# Designing a minibinder for Wiskott-Aldrich syndrome protein-like

The target is Wiskott-Aldrich syndrome protein-like.

Target sequence: MARESQKVPEVNRPSNLLSDDENSLLFNLIGKRCATLSTTVVQVFKSGGGGQIRWQKLCVGVICFIKDNQKKSYYIRVFDLTVNNMIWEQEIYNQFKYYTPRQYFHSFEADNYVAGLNFADPQEANHFRQKIDEKLKAKEQRKTG

Starting binder sequence: EEEEEEREEEAEKLFRLMLKKLRKRGISYKLLVFFLDKYGDLMFGDASEEEFKKFKEFVEKLQ

Predicted complex (target, then binder):
Amino acid sequence: MARESQKVPEVNRPSNLLSDDENSLLFNLIGKRCATLSTTVVQVFKSGGGGQIRWQKLCVGVICFIKDNQKKSYYIRVFDLTVNNMIWEQEIYNQFKYYTPRQYFHSFEADNYVAGLNFADPQEANHFRQKIDEKLKAKEQRKTG
Amino acid sequence: EEEEEEREEEAEKLFRLMLKKLRKRGISYKLLVFFLDKYGDLMFGDASEEEFKKFKEFVEKLQ
């Protein structure tokens, strides 16, 4: 019986687009209470909230699908390794939906706009979608059960 | 019409080819984000004909 069995915590998933040093720097930025389940490089866009779809550049960096064990929630966070900081965040809320209109371009409704993700690598884009879909499916099964 | 959609599809294919070529050369994270920022929005159809031509020539000349 262990109140904390000391099993190795969820292992951070590195990106093949980052060097070992860059992945290590990222994992320090994410913090000990968090783990990234999928990691890659992306450009983020936003669409205006007035219903007109026109993509505006928002940021570029390392996107992470984060399990936050302190806040007990999942997040999409983007980190900028040149300034060693998080530069963008979205919590996965209850009715969150993740859209994949193109293999390299995904989207979802953020708090005040539609976010668009332009991925650098298609295999990592699919892994990112896959991990998010797993968690969204788990939420849906709780509601039906 | 269909011509704008074809241009956007060609732009996306060229952008992905650029990334593939750059990754083969072992591009650093800093250069990767630079090219994402510089060329990542070409597939949204706002580039001029001259801008697109220059991009296409750049991608074709990448080693």
């Amino acid at each position: 019986m262990a109140r904390e069995s000391q099993k190795v915590p969820e292992v951070n998933r590195p990106s093949n687009l980052l060097s070992d040093d860059e992945n290590s720097l990222l994992f320090n930025l994410i913090g000990k209470r968090c783990a990234t389940l999928s990691t890659t490089v992306v450009q983020v866009f936003k669409s205006g909230g007035g219903g007109q779809i026109r993509w505006q550049k928002l940021c570029v960096g390392v996107i992470c699908f984060i399990k936050d064990n302190q806040k007990k929630s999942y997040y999409i966070r983007v980190f900028d390794l040149t300034v060693n900081n998080m530069i963008w965040e979205q919590e996965i809320y209850n009715q969150f939906k993740y859209y994949t209109p193109r293999q390299y371009f995904h989207s979802f409704e953020a708090d005040n706009y539609v976010a668009g993700l332009n991925f650098a690598d298609p295999q990592e884009a699919n892994h990112f979608r896959q991990k998010i879909d797993e968690k969204l499916k788990a939420k849906e099964q709780r509601k039906t059960g | 019409e269909e011509e704008e959609e074809e241009r956007e599809e060609e732009a996306e294919k060229l952008f992905r080819l650029m990334l593939k070529k750059l990754r083969k050369r072992g591009i650093s994270y800093k250069l990767l984000v630079f090219f994402l920022d510089k060329y990542g929005d070409l597939m949204f159809g706002d580039a001029s004909e001259e801008e697109f031509k220059k991009f296409k020539e750049f991608v074709e000349k990448l080693q």

Every structure and binding outcome here is a prediction from a modeled interface, not a measurement.

## 1. R16E and Y29L

Together, R16E and Y29L are predicted to strengthen binding to the target. In the binder's first helix, E16 still packs on target Y104 but gives up arginine's hydrogen bonds to target N118 and F119. In the second helix, L29 keeps tyrosine's contacts with target L18, E22, V41 and V62 but loses L81. Binder L19 and R23 now reach target Y104, which may compensate. This mutant becomes the parent, the design on which further substitutions are made.

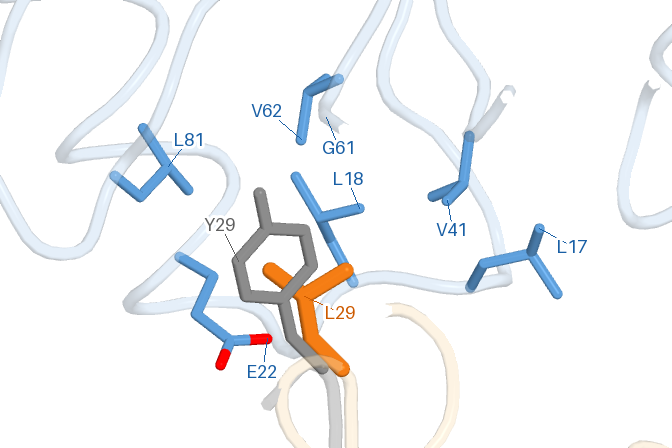
Y29L beside target L18, E22, V62 and L81, with the old side chain gray, the new one orange and target residues blue. Only one of the repeated predictions is pictured each time, with dashes for its possible hydrogen bonds; a bond that most other predictions lack is treated as absent in the text.

## 2. E16N, L19I and D37E

Versus the parent, the mutant with E16N, L19I and D37E is predicted to bind far worse. Binder N16 gains a hydrogen bond to target Y104, but binder I19 and R23 lose contact with that ring. Binder E37 holds target K57 and V60 as aspartate did. Isoleucine's branching may fit poorly at 19, though the contacts hardly explain so large a drop.

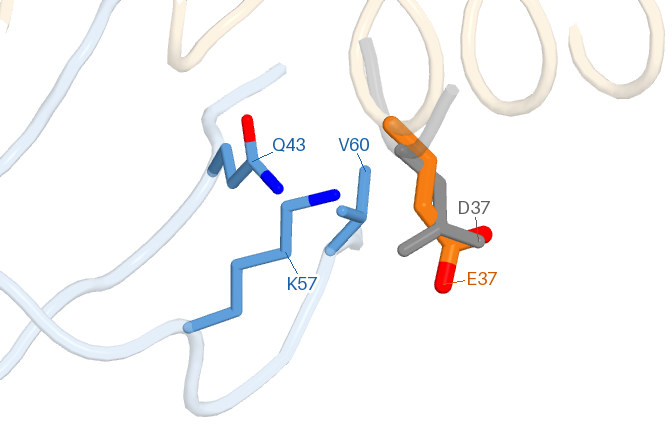
D37E with target Q43, K57 and V60.

## 3. K30E, G40L and D46E

Basically, K30E, G40L and D46E push predicted binding sharply downward. No reliable pose emerges, so the new contacts are unknown. In the parent, binder K30 has no lasting contact, loop residue D46 pairs with target R54, and G40 grazes target Q43, F45 and N118. A leucine may simply not fit where glycine sits so close.

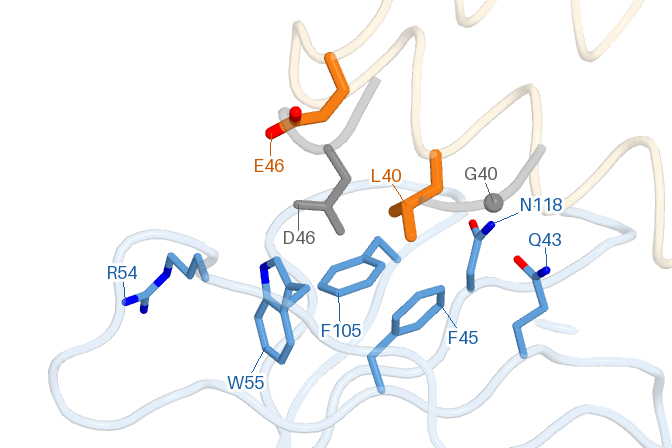
G40L and D46E with target Q43, F45, R54 and N118.

## 4. R23A and F44W

Taken as a pair, R23A and F44W appear to strongly disfavor binding in the model. Binder R23 packs on target L17, hydrogen-bonds to Y104 and the A120 backbone, and forms a salt bridge with D121; alanine does none of this. Binder W44 meets the same target aromatics as phenylalanine: F45, W55 and F105. Losing arginine is the likelier cause, though tryptophan's bulk could contribute.

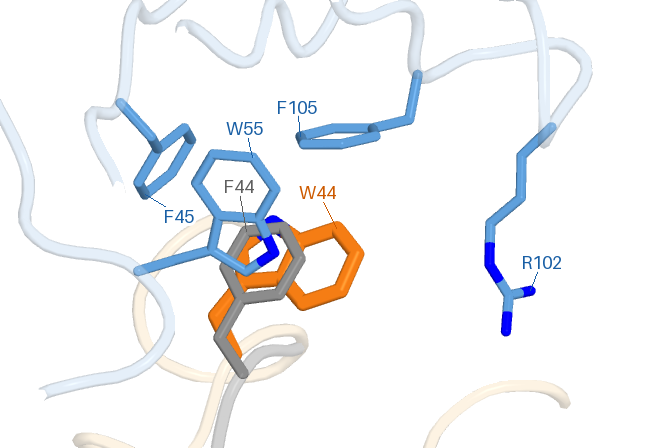
F44W with target F45, W55 and F105.

## 5. L19F and D41Q

Carrying L19F and D41Q, the modeled complex appears less stable than the parent's. Binder F19 keeps target A120 but loses Y104. Neutral Q41 cannot form aspartate's salt bridge with target K57, and binder D46 also loses its pairing with target R54. Both helices give something up, so either substitution could be responsible.

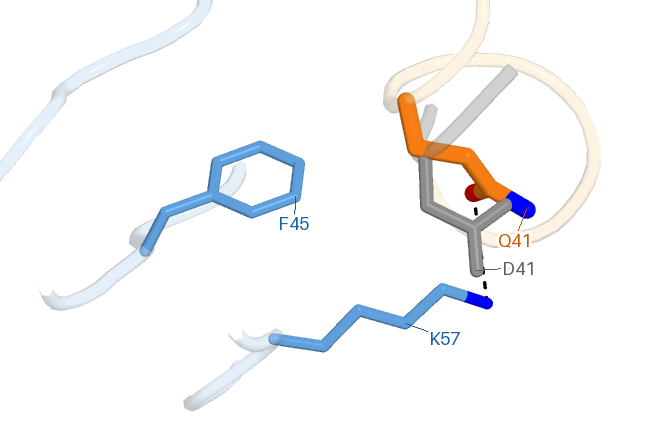
D41Q with target F45 and K57.

## 6. R23K, L36N and D37S

R23K, L36N and D37S are predicted to weaken binding greatly. The mutant has no trustworthy pose. Lysine keeps the charge at binder position 23 but offers fewer hydrogen-bond donors, and serine removes the acid near target K57. Asparagine puts a polar group where binder L36 rests on target V42 and V60, probably a costly mismatch with those greasy side chains.

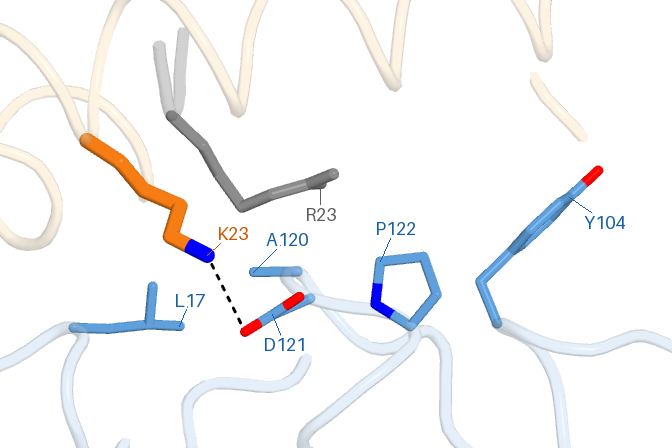
R23K with target L17, Y104, A120 and D121.

## 7. R23F, D37Y and F44Y

Compared with the parent, the R23F, D37Y and F44Y mutant is expected to bind worse. Binder Y37 keeps target K57 and V60, and binder Y44 keeps the aromatic patch while adding target N118. Binder F23 retains only the packing on target L17, which suggests that a nonpolar ring cannot replace arginine's polar bonds.

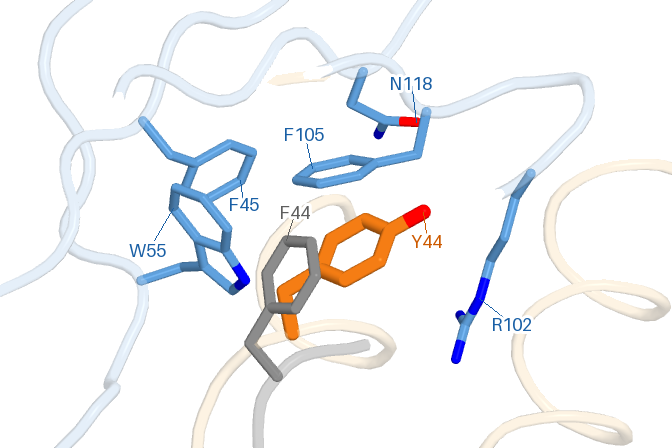
F44Y with target F45, W55, F105 and N118.

## 8. E12R, L29Y and F44V

E12R, L29Y and F44V push predicted binding upward. Binder position 12 trades its salt bridge with target R102 for packing on Y104 and hydrogen bonds to the F119 and A120 backbone, a natural role for arginine's long, donor-rich side chain. Binder E8 now pairs with target R102, and the smaller V44 still reaches target F45, W55 and F105.

The restored binder Y29 packs on target L18, E22, G61, V62, L81 and T82. It also hydrogen-bonds to target E22, D80 and L81, which it did not do in the starting design, so its value may depend on context. All three substitutions enter the new parent, with the credit undivided.

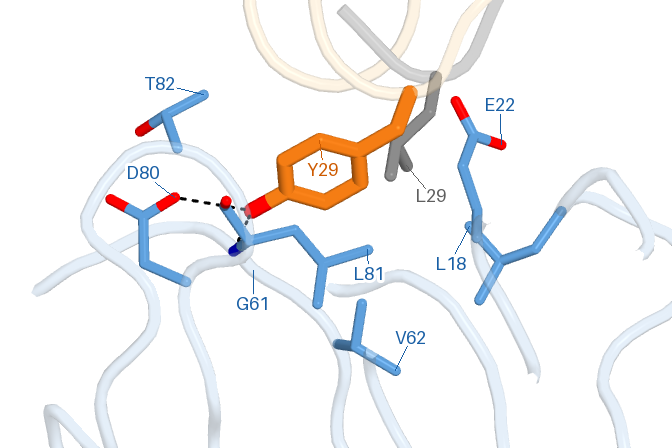
L29Y with target L18, E22, V62, D80 and L81.

## 9. E5D and Y29M

Taken together, E5D and Y29M appear to disfavor binding in the model. The shorter binder D5 loses its salt bridge with target R102. Binder M29 still packs on target L18, V62 and L81 but loses tyrosine's hydrogen bonds, plausibly loosening the second helix: binder D37 and D46 lose salt bridges too.

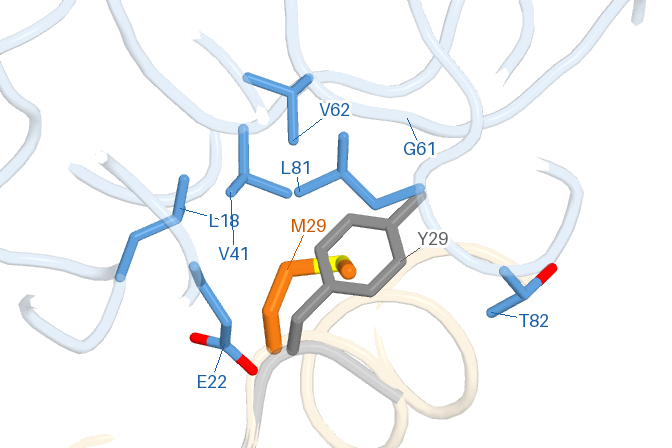
Y29M with target L18, E22, V62 and L81.

## 10. R12Q, F15K and R23Y

With R12Q, F15K and R23Y, the predicted complex is far less stable than the parent's. Binder Q12 keeps target Y104 but loses the backbone hydrogen bonds. Binder K15 bonds to target N118 and F119 instead of packing on A120. Binder Y23 keeps target L17 and swaps a bond to the target N16 backbone for one to D121. The new polar contacts apparently cannot make up for the old arrangement.

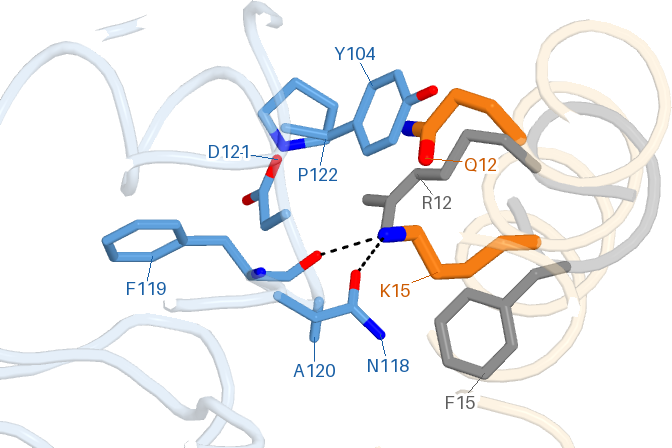
R12Q and F15K with target Y104, N118, F119 and A120.

## 11. Y29I and D37A

Y29I and D37A weaken predicted binding. Binder I29 meets target E22, V41 and V62 but no longer reaches L18 or the D80 to T82 stretch. Binder A37 gives up aspartate's hydrogen bond to target Q43, salt bridge with K57 and packing on V60. Both replacements are smaller and nonpolar, and either loss could matter.

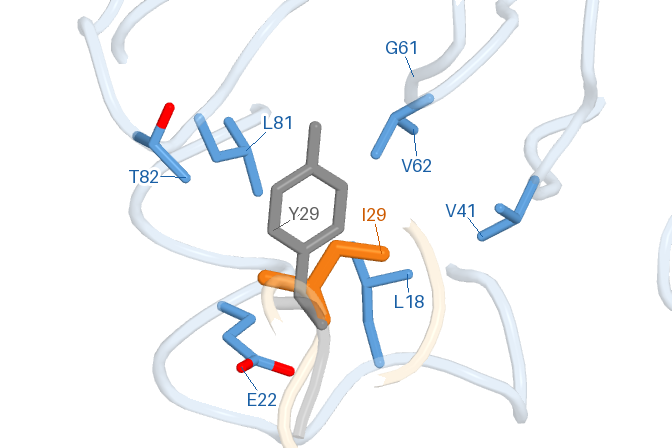
Y29I with target L18, E22, V41, V62 and L81.

## 12. E9D, F15I and D41S

Against the parent, the mutant with E9D, F15I and D41S is computed to bind much worse. Binder D9 loses target R102 and Y104, binder I15 only brushes target A120, and binder S41 forfeits the salt bridge with target K57. Each side chain is smaller than before, and the lost reach may add up.

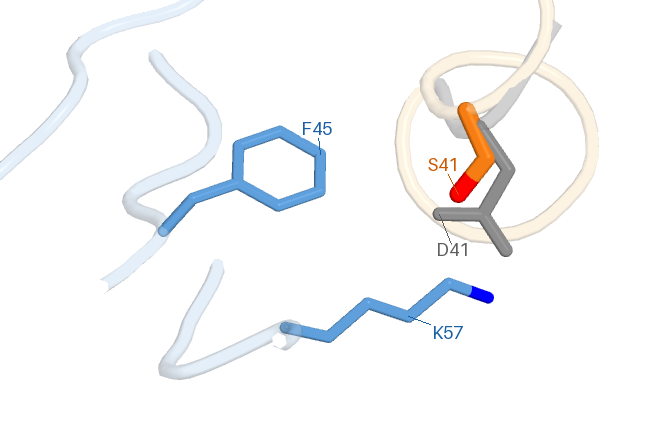
D41S with target F45 and K57.

## 13. Y29M, K30R and L36D

Y29M, K30R and L36D drive predicted binding steeply downward. No dependable pose is found. Y29M accompanied a milder decline in mutant 9, and binder K30 only skims target T82. That casts suspicion on L36D, which puts a charge where leucine packs on target V41, V42 and Q43. Burying an acid there would be costly, echoing L36N.

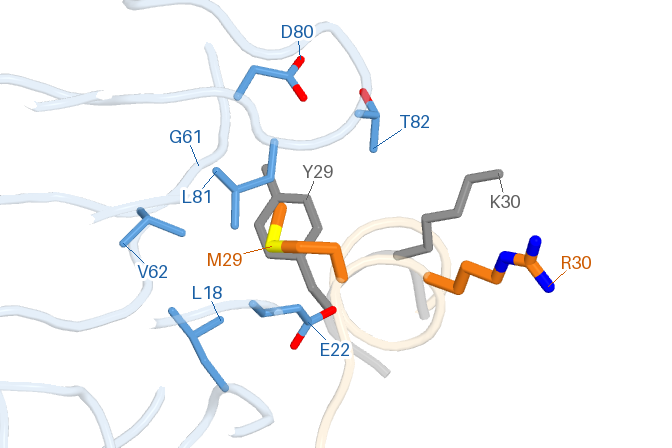
Y29M and K30R with target L18, E22, D80, L81 and T82.

## 14. L19N, R23K and V33A

As a set, L19N, R23K and V33A appear unfavorable for modeled binding. Binder N19 replaces packing on target A120 with a hydrogen bond to its backbone, K23 lets go of target N16 and L17, and A33 scarcely reaches target V60. Binder Y29 also loses its bonds to target E22 and D80, hinting that less nonpolar bulk lets the helices shift.

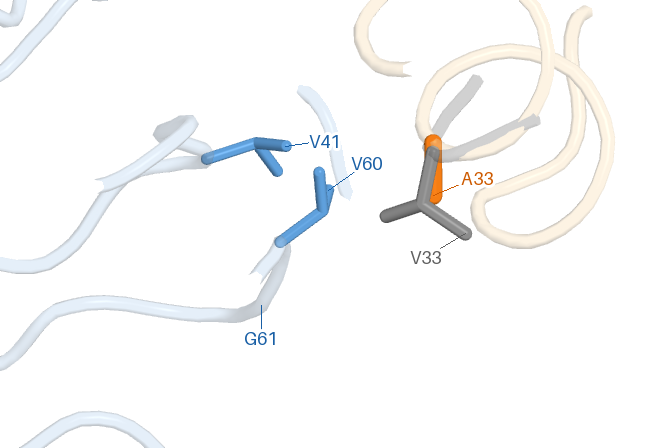
V33A with target V41, V60 and G61.

## 15. E8K and D41Y

Carrying E8K and D41Y, the modeled complex appears about as stable as the parent's. Binder K8 loses the salt bridge with target R102, and binder positions 37 and 41 both lose theirs with target K57. However, binder Y41 packs on target F45 and K57, perhaps compensating as glutamine and serine could not. The parent stays.

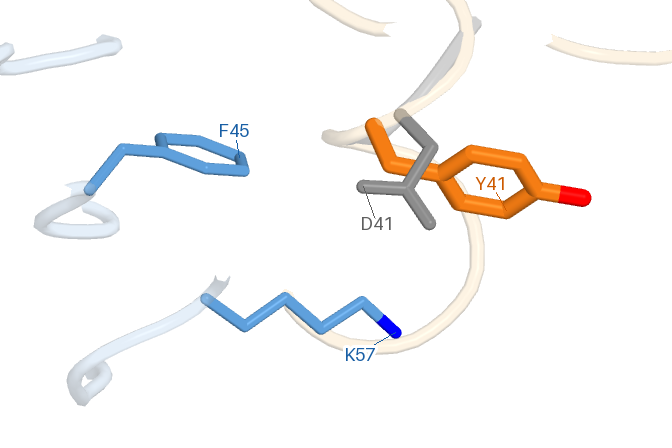
D41Y with target F45 and K57.

## 16. R12W and E16N

R12W and E16N are expected to weaken binding. Binder W12 packs on target Y104 and P122 but lacks arginine's bonds to the F119 and A120 backbone, while binder N16 draws back from target P122. As with R12Q, packing alone seems insufficient at 12, although E16N has also featured in an earlier decline.

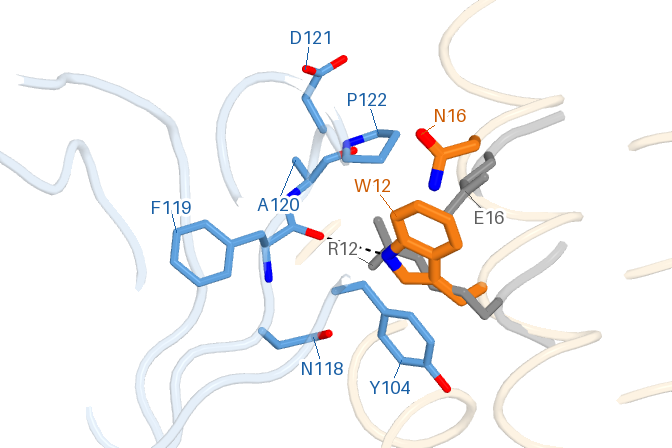
R12W and E16N with target Y104, F119, A120 and P122.

## 17. E5D and E9D

Versus the parent, the E5D and E9D mutant is predicted to bind about equally well. Both binder aspartates pair with target R102, though position 9 loses its hydrogen bond to target Y104. Charge seems to matter more than length here, which points toward the other substitutions in mutants 9 and 12. The parent is retained.

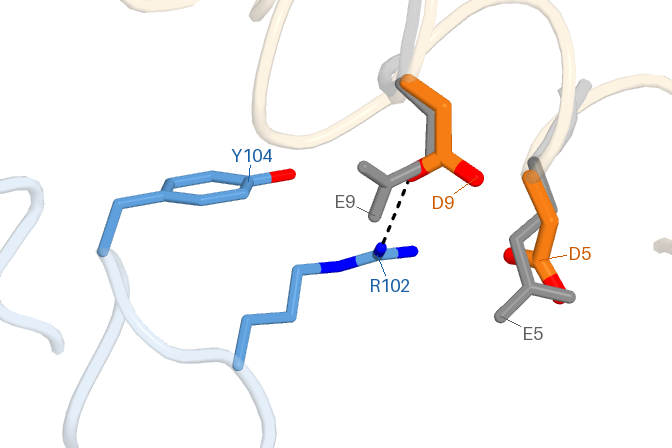
E9D and E5D with target R102 and Y104.

## 18. F15Y, D41V and M43A

F15Y, D41V and M43A send predicted binding far downward. Binder Y15 moves from target A120 to N118, V41 loses the salt bridge with target K57, and position 43 remains marginal. Binder R12 leaves target Y104 and F119 and approaches the like-charged target R102. The added hydroxyl may disturb the first helix's seating, but its effect is not isolated.

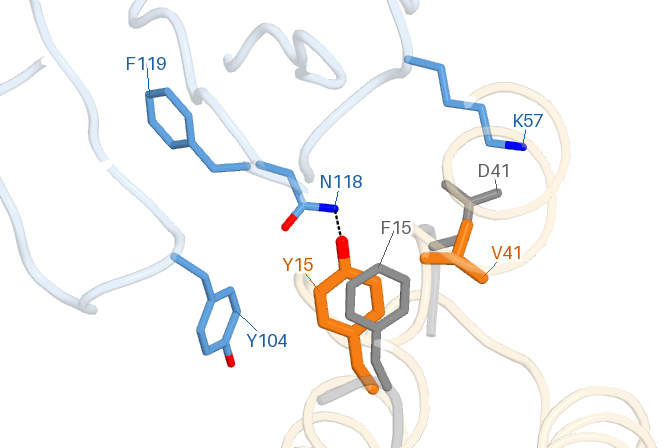
F15Y and D41V with target K57, Y104, N118 and F119, with the old binder laid onto the new pose.

## 19. E8Q, I27L and L31E

Taken together, E8Q, I27L and L31E appear to favor binding in the model. Binder Q8 gives up the salt bridge with target R102, loop residue L27 just brushes target L17, and position 31 has no lasting contact before or after. Elsewhere, binder L36 gains target A120 and V44 gains target N118. The substituted residues' own contacts do not explain the gain, which may reflect slightly different seating. All three are kept.

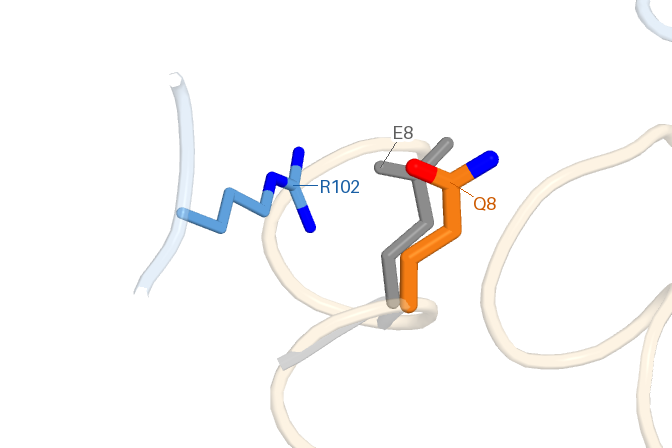
E8Q with target R102.

## What this target wants

Mutant 19 is the best design overall, with a confidently modeled interface and far better predicted binding than the start. It carries E8Q, E12R, R16E, I27L, L31E and F44V.

Final binder sequence: EEEEEERQEEARKLFELMLKKLRKRGLSYKELVFFLDKYGDLMVGDASEEEFKKFKEFVEKLQ

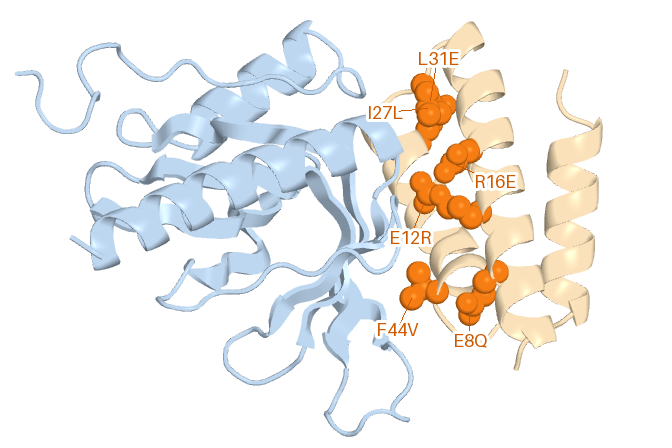
The final complex, with the target pale blue, the binder pale orange and side chains that differ from the start as orange spheres.

Most substitutions came in groups, so preferences at single positions are inferences. On the binder's first helix, the predictions favor an acid at 9 for target R102, arginine at 12 for the target F119 and A120 backbone, and arginine at 23 beside target N16 and L17. Binder F15, E16 and L19 are best kept near target A120 and P122.

On the second helix, they favor a nonpolar core of L32, V33 and L36 against target V41, V42 and V60. Tyrosine at 29 adds packing and hydrogen bonds around target E22, D80 and L81, although leucine served in an earlier parent. Valine at 44 suffices for target F45, W55 and F105. Binder D37 and D41 complement target K57, with tyrosine a possible alternative at 41, and binder D46 complements target R54.

The predictions argue against polar or charged residues at binder position 36, bulk at 40, shrinking 33, replacing either key arginine, and removing the charge at 41 without adding packing.